# Designing a minibinder for an Agaricomycetes lectin

The target is a lectin from Agaricomycetes.

Target sequence: MLRIISPSTLDQWHLVKQLCSTMWKKALGLVWKTRRMSYKIAIRVFQTNPNAFFHIVEHSCFTKCHWSKVDGEMILNMDNSGTSGTLRLLSDTGENFVVVLGVHNYKRWCDIVPDLKNDTGASLNPEYYDGGHRASQREKQRSSFQLDNAKGRKCEIKFIKDDGKDLQANLIIG

Starting minibinder: MIREVEAEIEDGIVTVYSGGPDSRRPAVRLRARDLDASDRRATAYRDGDRYFVYGENSEVARLRPHRPL

Backbone model:
């Protein structure tokens, strides 16, 4: 609902102009948003082996996206295709890895980077773009990926809803 | 396949229920060692005979030993 404040002074007139400009910018932004293909990836993280305690110690976004949390699900909210987010997991055994989730050319993709030493999710995320050495992993548009880390622990990321704008993935840490 | 199951938490113990809405009964108890002491809600998942629990303040659902009822 728009409030229209009748000006009685120059200060009030400037306030009215500012409010009108703000409402016009919001209307233009709304028109742009109805033309964009926004995406959500809800990820649930499961650990099946009790021999370590993993925690999410970092989350990052490349561009125009943000993380939110609802009852144990982390949700990557992306304003359009062409971006990604990371979660970094670290255990009491010192095991350190990143899961990457994104949308490229309107299809989901994922990756896992295991056995991290000095890298973070924030340092890794740009390496998927602008000719970075991980760009091919984004371009593969996988719906799942798994590997064993250096200690033989299996890590699997899999989209259980892998099409459309409301995507879901499970990360299973062995 | 991992699926969510009906559960309630009290004093660090998660009770998983079975049965329908008119006749739910406690079936399994799980210890939730990764939950914050202030957690008032928990989400439980089942995969075959294995159970996983999130607390409202946790981000990783961990496998739990269970005690059948």
């Amino acid at each position: 609902m728009l409030r229209i404040i009748s000006p009685s002074t120059l200060d009030q007139w400037h306030l009215v102009k500012q409010l009108c400009s703000t409402m016009w910018k919001k209307a233009l932004g709304l028109v742009w948003k109805t033309r964009r293909m926004s995406y959500k990836i809800a990820i649930r993280v499961f650990q099946t082996n009790p021999n370590a305690f993993f925690h999410i110690v970092e989350h990052s976004c490349f561009t125009k996206c943000h993380w939110s949390k609802v009852d144990g699900e982390m949700i990557l909210n992306m304003d359009n295709s062409g971006t990604s987010g990371t979660l970094r997991l670290l255990s009491d055994t010192g095991e350190n890895f990143v899961v990457v989730l994104g949308v490229h050319n309107y299809k989901r993709w994922c990756d896992i980077v295991p056995d991290l030493k000095n890298d973070t999710g924030a340092s890794l995320n740009p390496e998927y773009y602008d000719g970075g050495h991980r760009a091919s992993q984004r371009e593969k548009q996988r719906s799942s990926f798994q590997l064993d880390n250096a200690k033989g622990r299996k890590c699997e990321i899999k989209f259980i809803k892998d099409d459309g704008k409301d995507l879901q993935a499970n990360l299973i840490i062995g | 396949m991992i699926r969510e199951v009906e559960a309630e938490i009290e004093d660090g113990i998660v009770t998983v229920y079975s049965g329908g809405p008119d006749s739910r009964r406690p079936a399994v108890r799980l210890r939730a060692r990764d939950l914050d002491a202030s957690d008032r809600r928990a989400t439980a998942y089942r995969d075959g005979d294995r159970y996983f629990v999130y607390g409202e303040n946790s981000e990783v659902a961990r496998l739990r030993p269970h005690r059948p009822l």

All structures and binding effects described here are computed predictions, not laboratory measurements.

## R33E+D47V

With R33E+D47V, the binder comes out behind the starting design in the prediction. Neither its loop residue R33 nor D47, on strand 4, keeps in touch with the target beforehand, and the variant cannot be placed reliably. The contacts leave the loss unexplained, and the starting design stays.

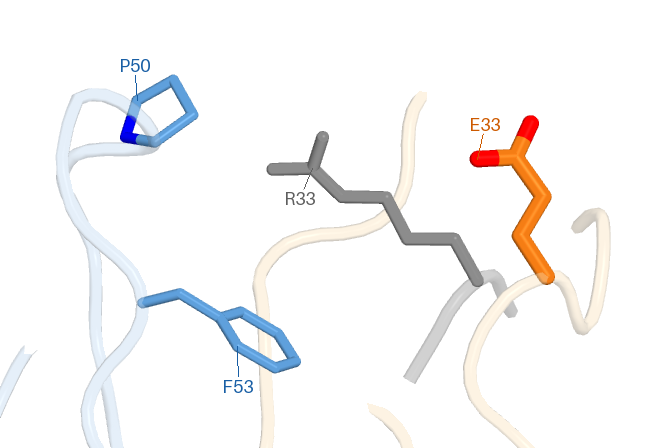
R33E is shown with target P50 and F53, with the old side chain in gray, the new one in orange and target residues in blue. Each close-up shows one of several predicted models, with close polar atoms joined by dashes; the text follows the consensus of the predictions, so the two can differ.

## T43I+E59S

Computed binding goes up with T43I+E59S. On binder strand 4, T43 has no lasting contact, whereas the more hydrophobic I43 rests against target D71. In a binder loop, E59 lies against target I56 and K69 and forms a salt bridge with the lysine, while the smaller S59 keeps only the I56 contact. That salt bridge is evidently dispensable here, though neither substitution can be credited alone. Both are carried forward.

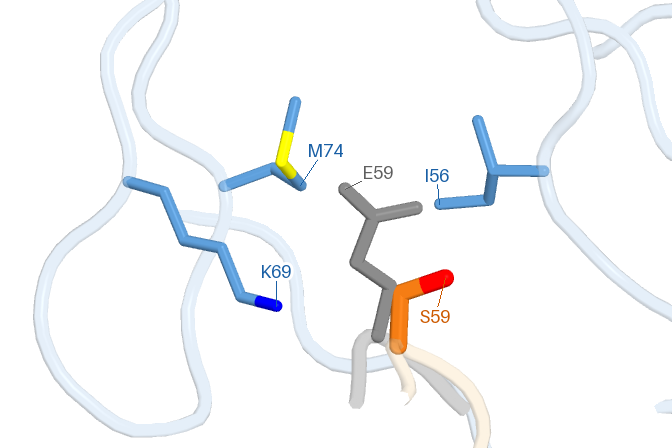
E59S is shown with target I56, K69 and M74.

## R50L+Y54W

R50L+Y54W brings a large predicted loss against the best design so far. Both positions lie on binder strand 5, where R50 only grazes target T48, and Y54 rests on target G72 and hydrogen-bonds to the backbone of D71 and G72. The variant has no dependable bound structure. Tryptophan may be too bulky beside this target loop, but R50L could also be responsible.

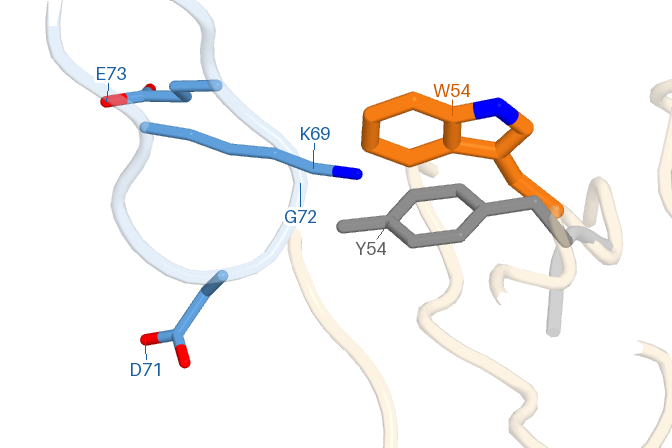
Y54W is laid onto the earlier design's pose beside target K69, D71, G72 and E73.

## Y45R

Y45R falls far behind in the prediction. Binder Y45, on strand 4, lies against target R44 and F46, and with arginine there the complex is no longer modelled with confidence. A tyrosine ring offers a flat surface to both an arginine and another aromatic ring. The substitution probably forfeits that fit while bringing a positive charge close to R44.

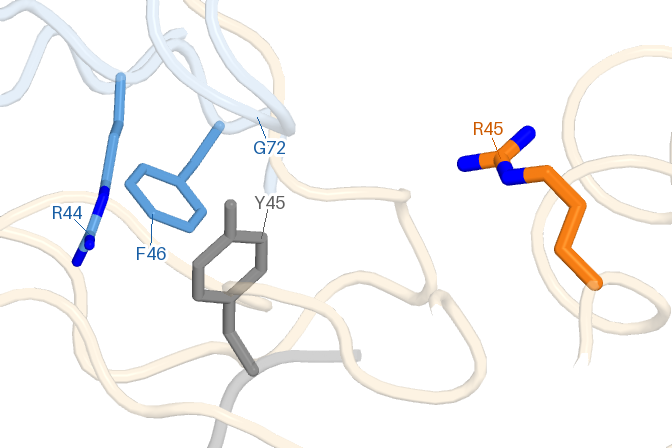
Y45R is laid onto the earlier design's pose beside target R44, F46 and G72.

## S58E

S58E gives a predicted gain. This binder loop position hydrogen-bonds to target K69 through its backbone both before and after, so no new contact accounts for the result. A negative side chain near the lysine may help through longer-range attraction, although no salt bridge appears. E58 joins the best design so far.

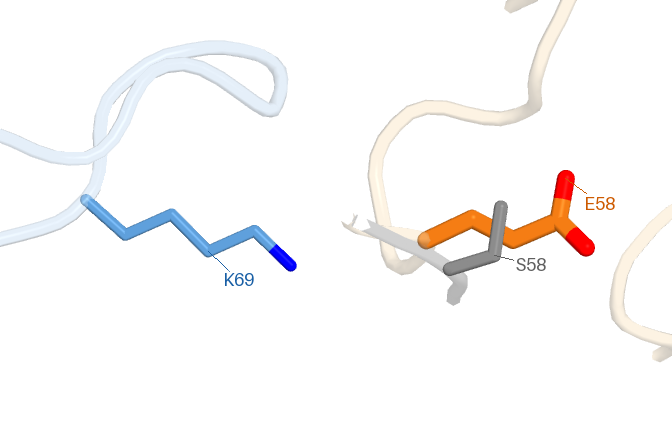
S58E is shown with target K69.

## F52Y

Computed binding drops sharply with F52Y. On binder strand 5, either ring sits against target F46 and T48. Tyrosine adds only a hydroxyl group, and the unchanged contacts do not explain so large a loss. The binder keeps F52.

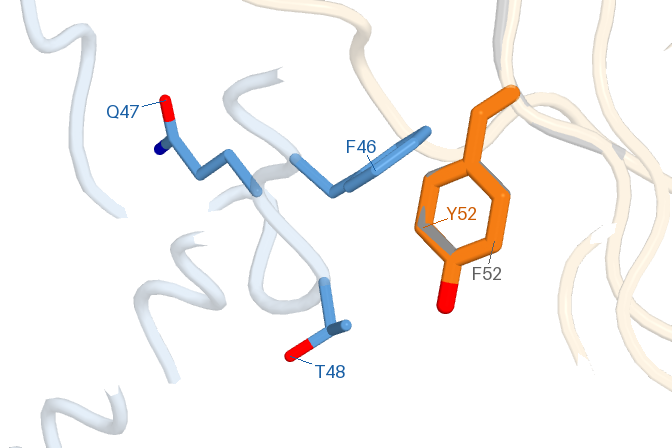
F52Y is shown with target F46, Q47 and T48.

## E56I+A61Y

The prediction puts E56I+A61Y far behind the best design so far. Binder loop residue E56 brushes target K69 and G72, while the isoleucine makes no lasting contact. On strand 6, binder A61 touches target F46 and forms backbone hydrogen bonds with V45 and Q47, pairing one strand with another.

Y61 keeps those interactions, extends across target R44, V45 and G72, and hydrogen-bonds to the G72 backbone. More contacts need not mean better predicted binding. The large ring may strain the strand pairing, though its effect cannot be separated from that of E56I.

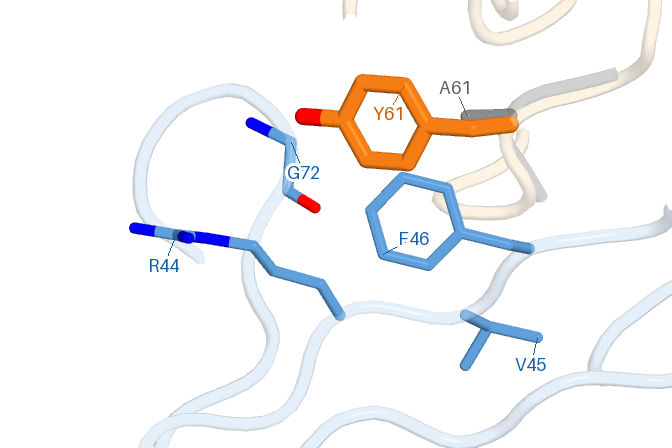
A61Y is shown with target R44, V45, F46 and G72.

## F52L+R62F

A large predicted loss follows F52L+R62F, and the binder's placement becomes uncertain. Leucine replaces the ring that meets target F46 and T48. On strand 6, binder R62 lies along target F53 and hydrogen-bonds to Q47 and the F54 backbone, which a phenylalanine side chain cannot do. Losing the ring at 52, the polar group at 62, or both could explain the result.

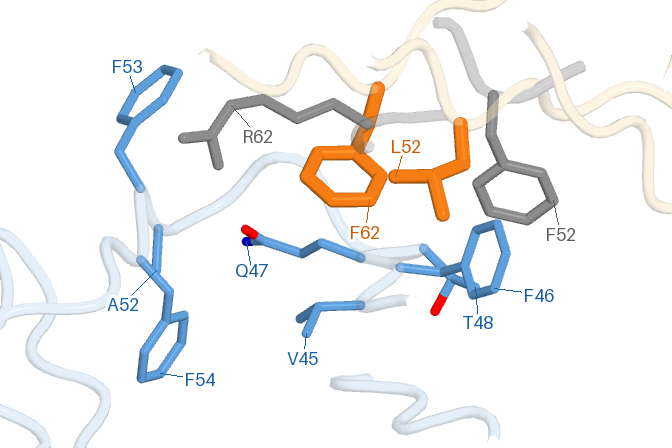
R62F and F52L are laid onto the earlier design's pose beside target V45, F46, Q47, T48, A52, F53 and F54.

## E4K

E4K comes out ahead in the prediction. Binder E4, in a loop near the N-terminus, has no persistent partner on the target, but K4 forms a salt bridge with target D71. Reversing the charge plausibly turns a mild repulsion from that aspartate into an attraction. K4 is carried forward.

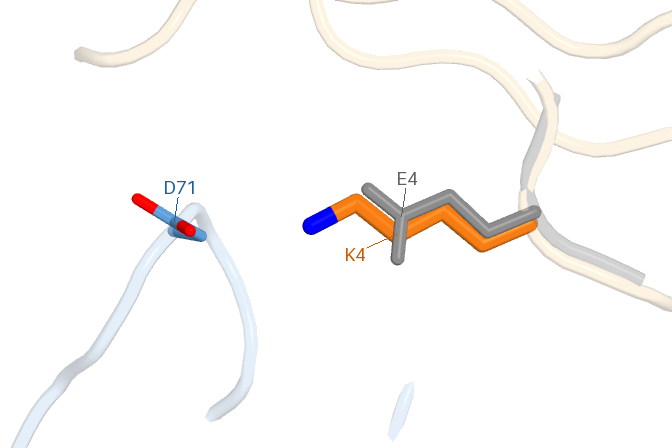
E4K is shown with target D71.

## L63P

With L63P, computed binding goes down steeply. Binder L63, on strand 6, touches target T48 and pairs with Q47 through the backbone. Proline keeps the T48 contact but loses the hydrogen bonding. It has no backbone NH to donate and fits poorly into strands, so disrupted pairing is the likely cause.

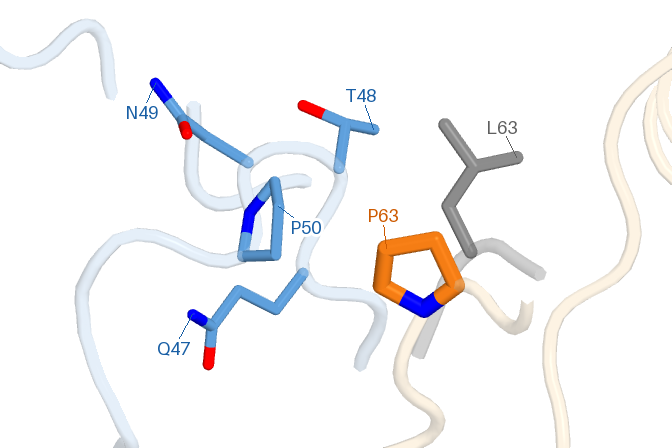
L63P is shown with target Q47, T48, N49 and P50.

## R41H+L63Y

R41H+L63Y produces a predicted loss. Binder loop residue R41 forms a salt bridge with target D71, whereas the shorter, mostly uncharged histidine holds no contact. Y63 preserves both the Q47 backbone pairing and the T48 contact.

Elsewhere, binder F52 gains contact with target Q47 and binder V60 with target H55, while binder R62 loses its bond to the target F54 backbone. The missing salt bridge is a reasonable suspect, but neither substitution is isolated.

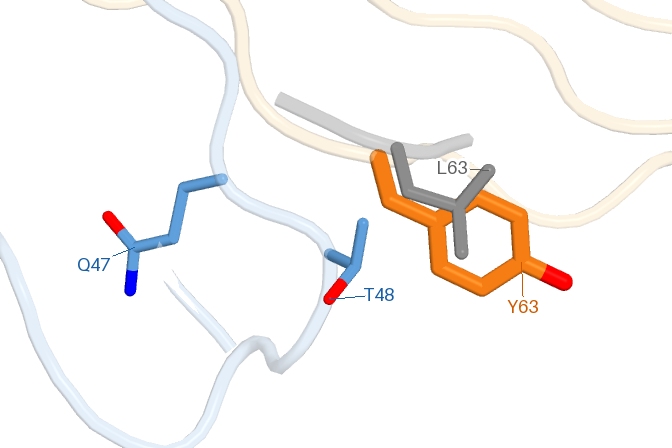
L63Y is shown with target Q47 and T48.

## F52Y with K4 present

Made on the best design so far, which now includes K4, F52Y leaves computed binding about level. The ring again meets target F46 and T48. Binder Y54 gains contact with target D71 and binder S59 bonds to the target G72 backbone, while binder E58 loses its backbone bond to target K69.

The contrast with the earlier large loss suggests sensitivity to the surrounding sequence, or variability in the prediction. The substitution is not kept at this step.

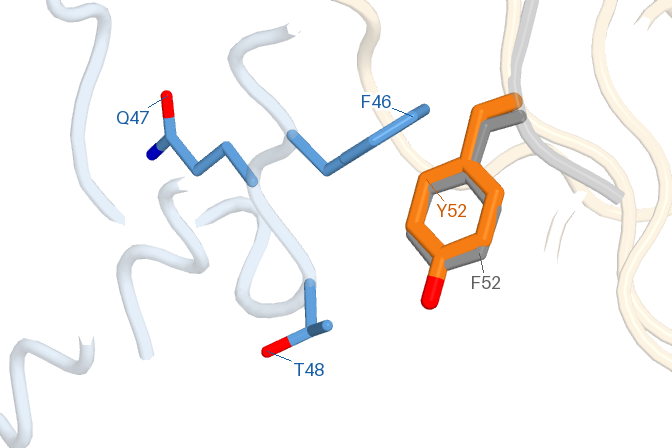
F52Y is shown with target F46, Q47 and T48.

## F52Y+Y54Q

Together, F52Y+Y54Q yield a predicted gain. Y52 maintains the contacts with target F46 and T48. Binder Y54 rests on target G72 and bonds to the D71 backbone, whereas Q54 only skims G72. Binder V60 now reaches target F46, and binder K4 loses its D71 salt bridge, ending up near the like-charged target R44.

Since F52Y alone is neutral on the same background, the gain points to Y54Q, at least alongside Y52. The contacts do not readily explain it, though a slimmer side chain may let the binder settle closer to F46. Both substitutions are carried forward.

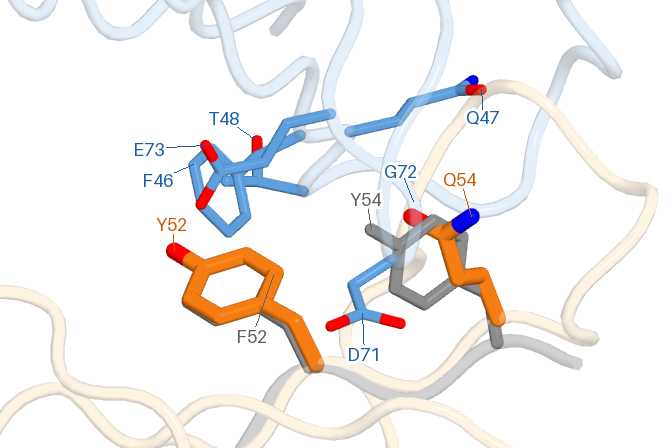
F52Y and Y54Q are shown with target F46, Q47, T48, D71, G72 and E73.

## Y45D

Y45D lands far behind in the prediction, with no trustworthy bound arrangement. Aspartate might in principle attract target R44, but it cannot cover R44 and F46 as binder Y45 does. Since positive and negative replacements both bring large predicted losses, the ring's surface probably matters more than charge here.

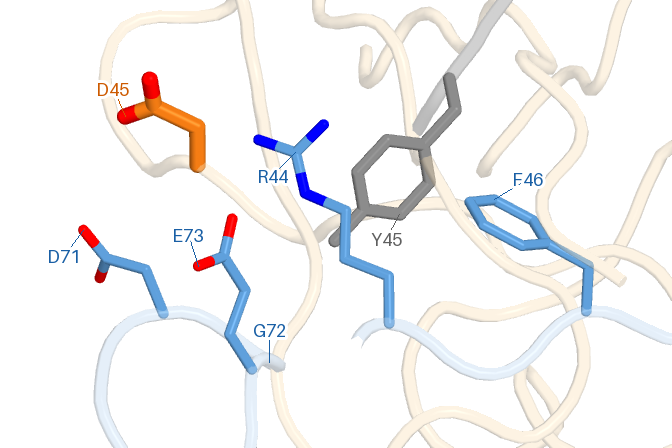
Y45D is laid onto the earlier design's pose beside target R44, F46, D71, G72 and E73.

## I2F+E56V

The prediction is essentially unchanged by I2F+E56V. At the binder's N-terminus, I2 touches target F46, and the larger F2 also reaches I172. Binder E56 brushes target K69, while V56 brushes both K69 and G72.

Binder N57 gains a backbone bond to target K69, but binder S59 loses its bond to the target I56 backbone and binder V60 loses contact with target F46. These shifts may offset one another, and the pair is not kept.

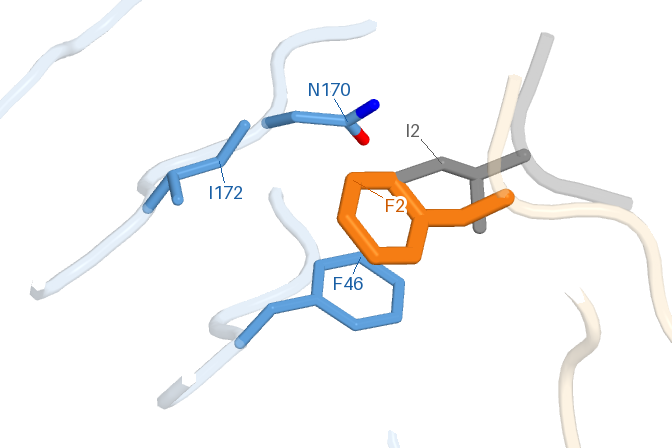
I2F is shown with target F46, N170 and I172.

## Y52E+S59M

Computed binding falls a long way with Y52E+S59M, and the model finds no convincing placement. Glutamate puts a charge where the binder's ring meets target F46 and T48. Methionine replaces a small serine that nestles against target I56 and hydrogen-bonds to its backbone. Either change could disturb the fit, and neither is retained.

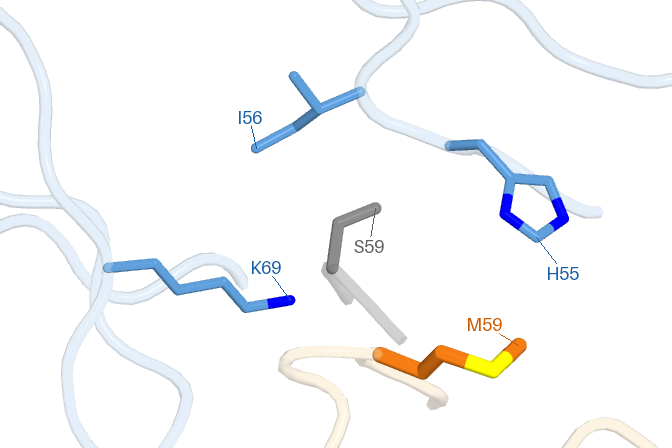
S59M is laid onto the earlier design's pose beside target H55, I56 and K69.

## What this target wants from a binder

The best design overall carries E4K+T43I+F52Y+Y54Q+S58E+E59S. It comes out far ahead of the starting design in the prediction, and its interface is modelled with confidence.

Final minibinder: MIRKVEAEIEDGIVTVYSGGPDSRRPAVRLRARDLDASDRRAIAYRDGDRYYVQGENESVARLRPHRPL

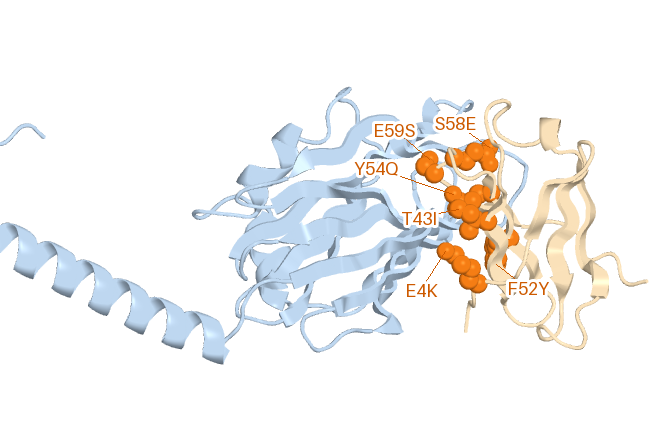
The final complex has the target in pale blue, the binder in pale orange and the side chains that differ from the start as orange spheres.

The predictions favor a binder that pairs with the target strand at V45 and Q47, using the backbone of binder positions 61 and 63. Around target F46 they favor nonpolar surface, supplied by binder I2, Y45, V60, A61 and an aromatic ring at 52. Binder R62 extends the interface to target F53 and F54.

Toward the edges, the favored combination has binder R41 and I43 at target D71, a small S59 against target I56, E58 near target K69, and glutamine at binder position 54. K4 gives a predicted gain when introduced, but its salt bridge does not survive in the final complex.

The clearest things to avoid are a charged replacement for binder Y45 and proline at 63. With less certainty, because the evidence comes from paired substitutions, the predictions also disfavor losing the ring at 52, replacing R41 or R62, and putting bulky side chains at 54, 59 or 61.